Replacements in a minibinder for a clostridial acyl carrier protein

The starting design is a helical minibinder of 91 residues that rests its first, second and fourth helices against the target, an acyl carrier protein from Clostridia. All structures and effects described here are computed predictions, plausible but untested by experiment.

Target sequence: MVGIKGVIQLPESIFAKIKPVLEEQFIFEGELTLKTRFLEDLGADSLDIVQLLSDLEDMFDIKMPPEDLVNIQTVGDIVDYIARHTSPAQ

Starting design: SRRAAEARALRFLRLFLISYLEGYQNMSKEERHRQREERQRMFAELSDEELDALEELIQALLGRLRAAGASDRFARFVYFFYIIFLRRRRQ

Predicted complex (target, then binder):
């Protein structure tokens, strides 16, 4: 993890904000972690992803264009993306 | 037949489009879950010919949206529909 300064740039803080959004959107068994996979573990499809991204864009005041997200598989991947795009240096 | 495969593929795509237009985000968590399971079940039942037809429909739609310069919420939906389709088909 890069030592980026800023309250909402820490992975733990971002995950804590995302977790209730995922819990409201999906029914699933077990605990959400950074390793939770959107398709395989949560059963997400395109409708779910578009809704989630809209919520996250509003929450973090960022843009998440589809071409940036092609390799996103896990909650951790989204957390890392948000951390990189809420940094003042980015 | 190819026409039958295209019809089944279009019916599958319409399920996503209807949910999108009806305001999926305004549905209850339980209704979204039920519809998600139904769409997953229908996808699992598609034959290779039906999957080929579906891929062609998605690519044509995505091509039209890209040519129009569309980058709105609907264009995003079609893009992720294609990405997720490819992932699930390869599984």
């Amino acid at each position: 993890m890069v030592g980026i300064k800023g309250v909402i740039q820490l992975p733990e803080s971002i995950f804590a904000k995302i977790k209730p959004v995922l819990e409201e959107q999906f029914i699933f068994e077990g605990e959400l972690t950074l390793k939770t996979r959107f398709l395989e573990d949560l059963g997400a499809d395109s409708l779910d992803i578009v809704q989630l991204l809209s919520d996250l864009e509003d929450m973090f005041d960022i843009k998440m264009p589809p071409e940036d997200l092609v390799n996103i598989q896990t909650v951790g991947d989204i957390v890392d993306y948000i951390a990189r795009h809420t940094s003042p240096a980015q | 037949s190819r026409r039958a495969a295209e019809a089944r593929a279009l019916r599958f795509l319409r399920l996503f489009l209807i949910s999108y237009l009806e305001g999926y985000q305004n549905m209850s968590k339980e209704e979204r879950h039920r519809q998600r399971e139904e769409r997953q079940r229908m996808f699992a039942e598609l034959s290779d010919e039906e999957l080929d037809a579906l891929e062609e429909l998605i690519q044509a739609l995505l091509g039209r949206l890209r040519a129009a310069g569309a980058s709105d919420r609907f264009a995003r939906f079609v893009y992720f529909f294609y990405i997720i389709f490819l992932r699930r088909r390869r599984q």

On the binder's first helix, F16, Y20 and Y24 gather around target L47. On the second, R36 and R39 form salt bridges with target D48 and D45, respectively. On the fourth, F80 sits among target S46, I49, L53, P66 and L69, while R76 pairs with target E57.

1. Is the Q25E mutant a weaker or stronger partner for the target than the starting design? Neither, by prediction. Binder position 25, on the first helix, lies against target Q51 as either glutamine or glutamate, so the added charge seems tolerated. The starting design stays.

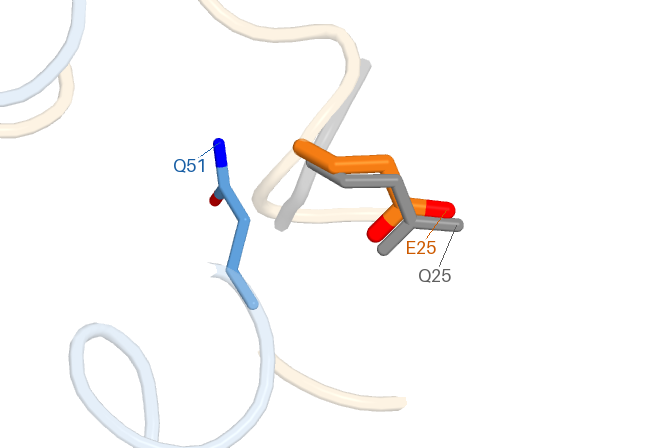
Q25E beside target Q51, with the old side chain in gray, the new one in orange and the target in blue. Each close-up shows one of several predicted models, with close polar atoms joined by dashes; the text goes by what most predictions agree on, which may be fewer bonds.

2. Do R41A and F77V together reduce the binder's affinity? No, predicted affinity stays about the same, and the pair is not kept. Position 41, on the second helix, has no lasting contact in either form. On the fourth helix, F77 touches target S46 and L47, whereas V77 touches L47 and V50 and makes a backbone hydrogen bond to S46. Binder R76, Y79 and F81 lose some contact, which may offset any gain.

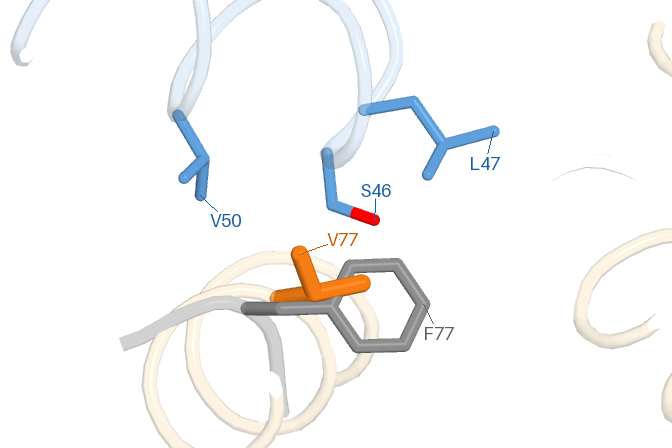
F77V with target S46, L47 and V50.

3. Where does the mutant with F77V and Y79F land relative to the best design so far? Above it in predicted binding, and both replacements carry forward. V77 again gains target V50 and the backbone bond to S46. Nearby F79 lies on target P66 and V70 as the tyrosine did, and shedding the hydroxyl may suit that nonpolar patch. Neither replacement can be credited alone.

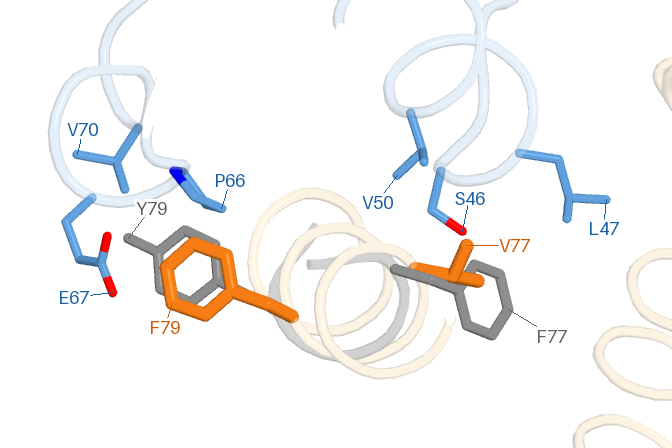
F77V and Y79F with target S46, L47, V50, P66 and V70.

4. What is the expected effect of R76Y on binding? It is expected to diminish binding, so arginine stays. Binder R76 lies along target V50 and P66 and ends in a salt bridge with E57. Tyrosine keeps only P66, suggesting that this site favors arginine's reach and positive charge.

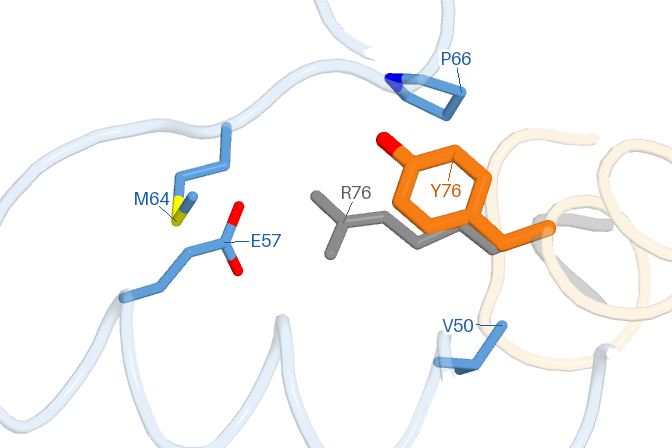
R76Y with target V50, E57, M64 and P66.

5. After S19E and L86K, does the binder attach better than before? Yes, it is predicted to attach better, and both replacements are kept. Neither position, on the first and fourth helices respectively, holds a contact with the target before or after. Elsewhere, binder Y24 gains a hydrogen bond to target Q25 and contact with Q51, and binder Q25 gains a hydrogen bond to target Q51. The benefit may be indirect, but the contacts do not show how it arises.

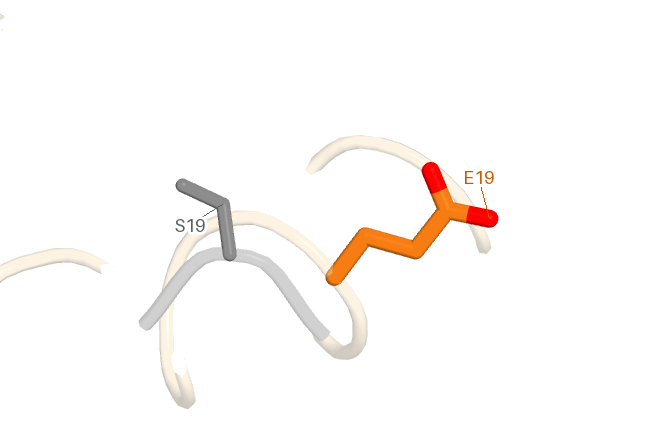
S19E, with no target residue near enough to be drawn.

6. Is binding worse or better with F79Y? Neither, as modelled, so F79 stays. Both rings rest on target P66 and V70. Elsewhere, binder R39 gains target L47, while binder R73 lets go of target V50 and Q51. Since restoring the hydroxyl matters little here, the gain in mutant 3 may owe more to V77, although mutant 2 leaves that uncertain.

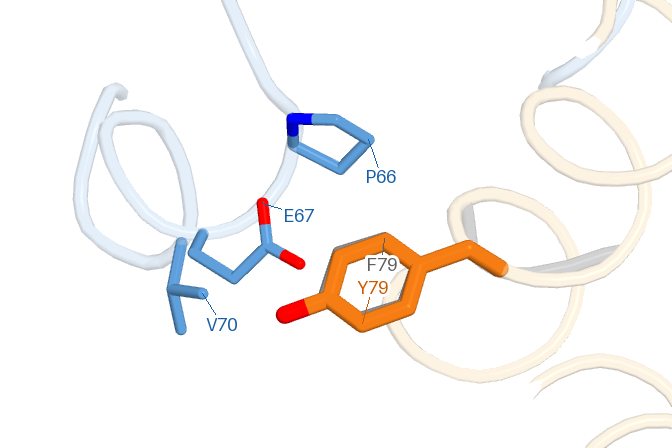
F79Y with target P66, E67 and V70.

7. Is the mutant with R36S and V77L a weaker or stronger partner? Much weaker, the prediction says, and it is dropped. Binder R36 pairs with target D48, touches F26 and hydrogen-bonds to the backbone of target Q25. Serine trades all this for a bond to the backbone of target G43. L77 keeps valine's neighbors but lacks its backbone bond to target S46. Either the shortening at 36 or the extra bulk at 77 could be responsible, or both.

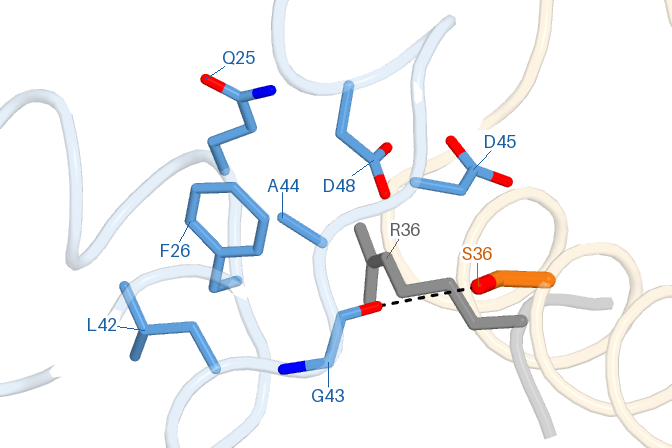
R36S with target Q25, F26, G43 and D48.

8. Does R36I reduce the binder's affinity? No, computed affinity is about unchanged, and R36 stays. Isoleucine gives up arginine's contacts and leans on target D45 instead. The salt bridge to target D48 therefore seems dispensable, perhaps because the branched side chain supplies other packing. Binder V77 also loses its backbone bond to target S46, so these lost bonds are unlikely to explain mutant 7 by themselves.

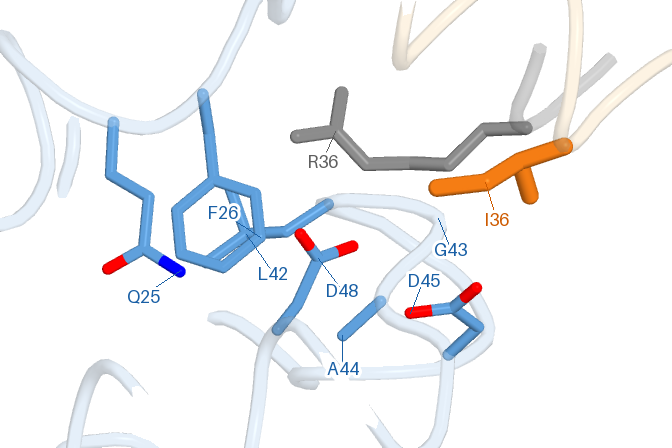
R36I with target Q25, F26, D45 and D48.

9. Where does the F80N mutant land relative to the best design so far? Far below it in predicted binding, so F80 stays. The ring fills a largely hydrophobic pocket formed by target S46, I49, L53, P66 and L69. The small, polar asparagine reaches only S46 and V50, probably leaving that pocket poorly filled.

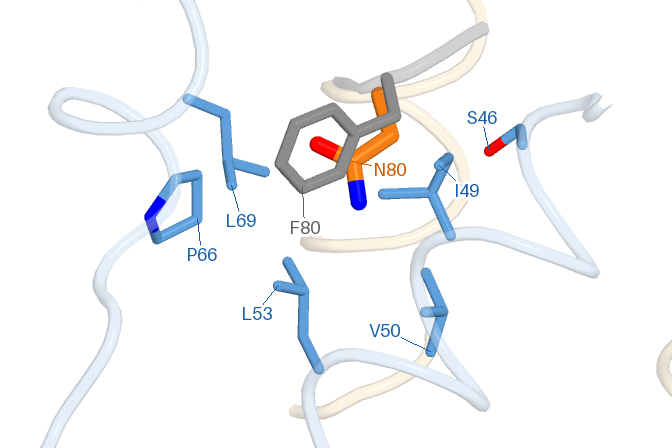
F80N with target S46, I49, V50, L53, P66 and L69.

10. What should R76F and F79L together do to binding? They are expected to diminish it greatly, and neither is kept. F76 retains target P66 but loses V50 and the E57 salt bridge. L79 leaves target P66 and only grazes V70. The losses probably add up along this stretch of the fourth helix.

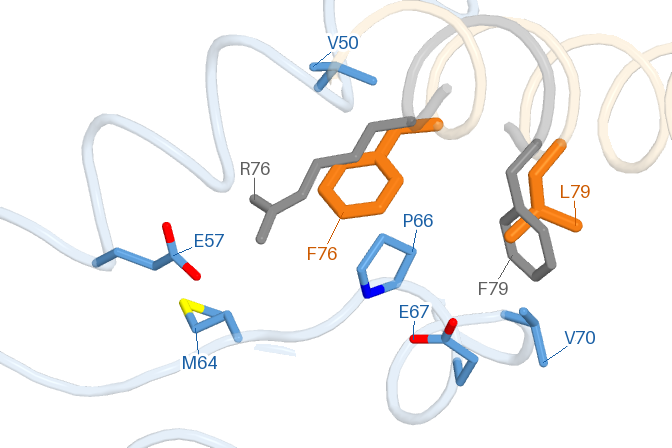
R76F and F79L with target V50, E57, P66 and V70.

11. After Y24R and R76E, does the binder attach better? No, it is predicted to attach far less well, and the pair is discarded. R24 keeps target L47 and forms a salt bridge with D48, but loses tyrosine's hydrogen bond to target Q25 and its contact with Q51. E76 keeps only target P66 and brings a negative charge near E57, where repulsion is plausible. The two effects cannot be separated.

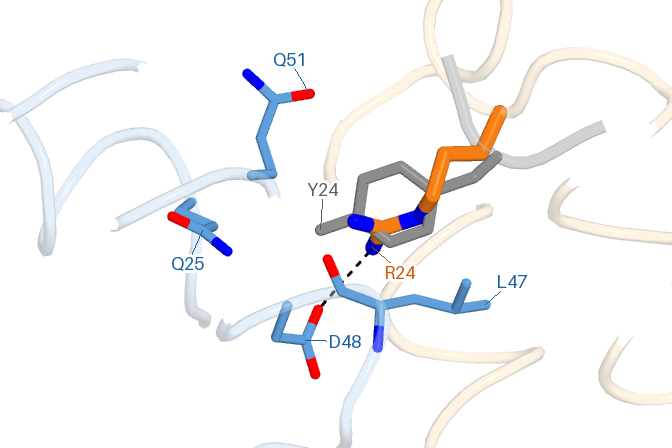
Y24R with target Q25, L47, D48 and Q51.

12. Is binding worse or better with R36D and Q40Y? Far worse, by prediction, so neither carries forward. The mutant cannot be placed reliably on the target, leaving its contacts unknown. Aspartate may be repelled by target D45 and D48, and tyrosine may be too large where binder Q40, on the second helix, hydrogen-bonds to the backbone of target G43.

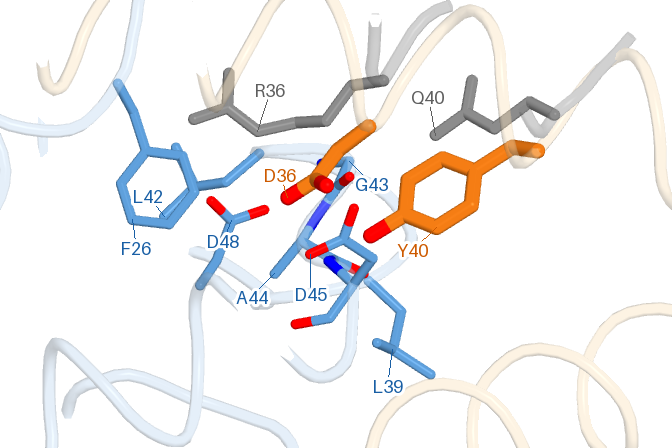
R36D and Q40Y laid onto the earlier design's pose, with target F26, G43, D45 and D48.

13. Is the I83V mutant a weaker or stronger partner? Apparently neither, in the model, so I83 stays. Both side chains merely brush target V70 from the fourth helix, which may be why removing a methyl group matters little.

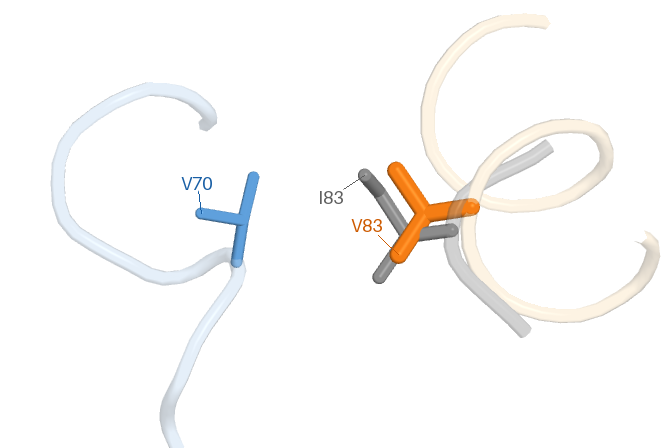
I83V with target V70.

14. Do Q40R and R76V reduce the binder's affinity? Yes, they reduce predicted affinity and are set aside. R40 only skims target G43, without glutamine's hydrogen bond. V76 holds target P66 but reaches neither V50 nor E57. This fits the earlier losses at position 76, though R40 may contribute.

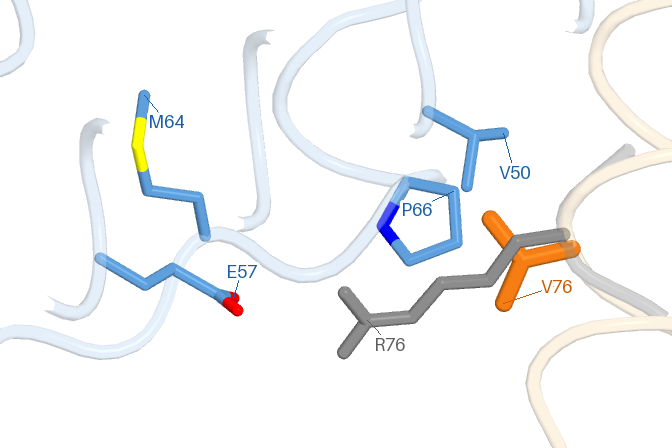
R76V with target V50, E57, M64 and P66.

15. Where does the mutant with R76H and F80Y land relative to the best design so far? Below it in modelled binding, and it is not kept. H76 loses target V50 and the E57 salt bridge. Y80 keeps the pocket contacts except target L69. The decline is milder than with F80N, suggesting that an aromatic ring preserves much of the fit, although tyrosine's own effect is not isolated.

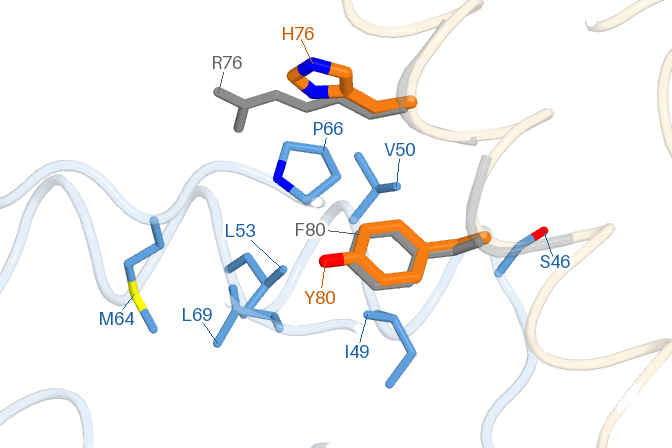
F80Y and R76H with target I49, V50, L53, P66 and L69.

16. What is the expected effect of R76Y with F79Y? Binding is expected to fall sharply, so both are dropped. Y76 touches target V50 and P66 but cannot form the E57 salt bridge. Y79 keeps target P66 and loses V70, and binder F16 loses target L47. The pair fares worse than either replacement did separately, perhaps because the neighboring tyrosines hinder each other.

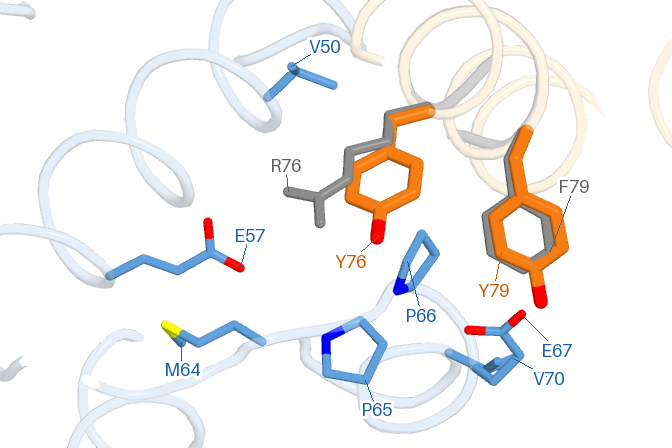
R76Y and F79Y with target V50, E57, P66 and V70.

17. After Q40N, does the binder attach better than before? Yes, it is predicted to attach better, and the replacement is kept. Asparagine makes the same hydrogen bond to the backbone of target G43 with a shorter side chain, which may cost less flexibility. Binder R39 gains target L47 and binder R73 loses target V50 and Q51, but those shifts also occur without benefit in mutant 6, so the contacts do not settle the cause.

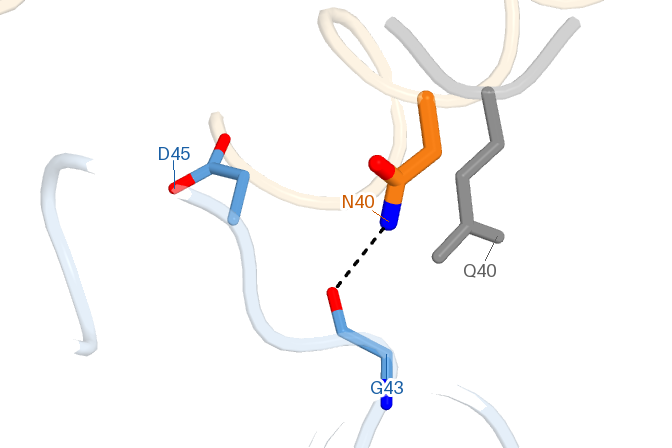
Q40N with target G43 and D45.

The best design overall carries S19E, Q40N, F77V, Y79F and L86K. It is predicted to bind far better than the starting design, with a confidently modelled interface.

Final design: SRRAAEARALRFLRLFLIEYLEGYQNMSKEERHRQREERNRMFAELSDEELDALEELIQALLGRLRAAGASDRFARVVFFFYIIFKRRRRQ

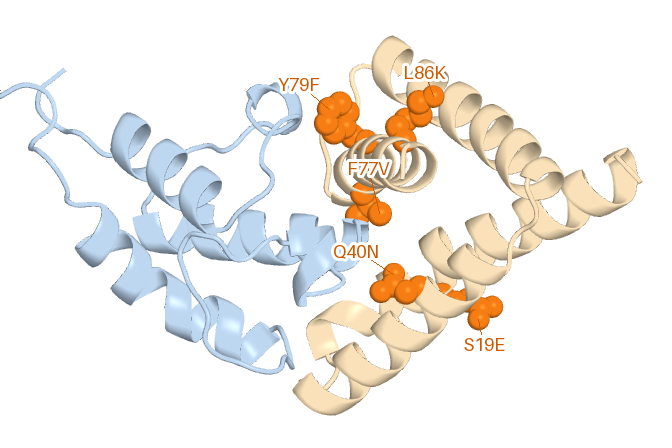
The whole final complex, with the target in pale blue, the binder in pale orange and side chains that differ from the start as orange spheres.

The predictions favor a binder whose fourth helix places phenylalanine at 80 in the pocket around target I49, L53 and L69, and arginine at 76 against target E57. They also favor compact valine at 77, beside target S46, L47 and V50, and either phenylalanine or tyrosine at 79, over target P66 and V70. On the other helices, a short amide at 40 suits the backbone of target G43, and position 36 accepts arginine or isoleucine. Tyrosine at 24 offers both packing and hydrogen bonds, though it is never replaced alone. Away from the interface, E19 and K86 help as a pair.

The predictions argue most clearly against a small polar residue at 80 and against giving up arginine at 76, since every mutant lacking it fares worse. Serine or aspartate at 36, large side chains at 40, arginine at 24 and leucine at 77 or 79 also deserve caution, though each appears only alongside another replacement.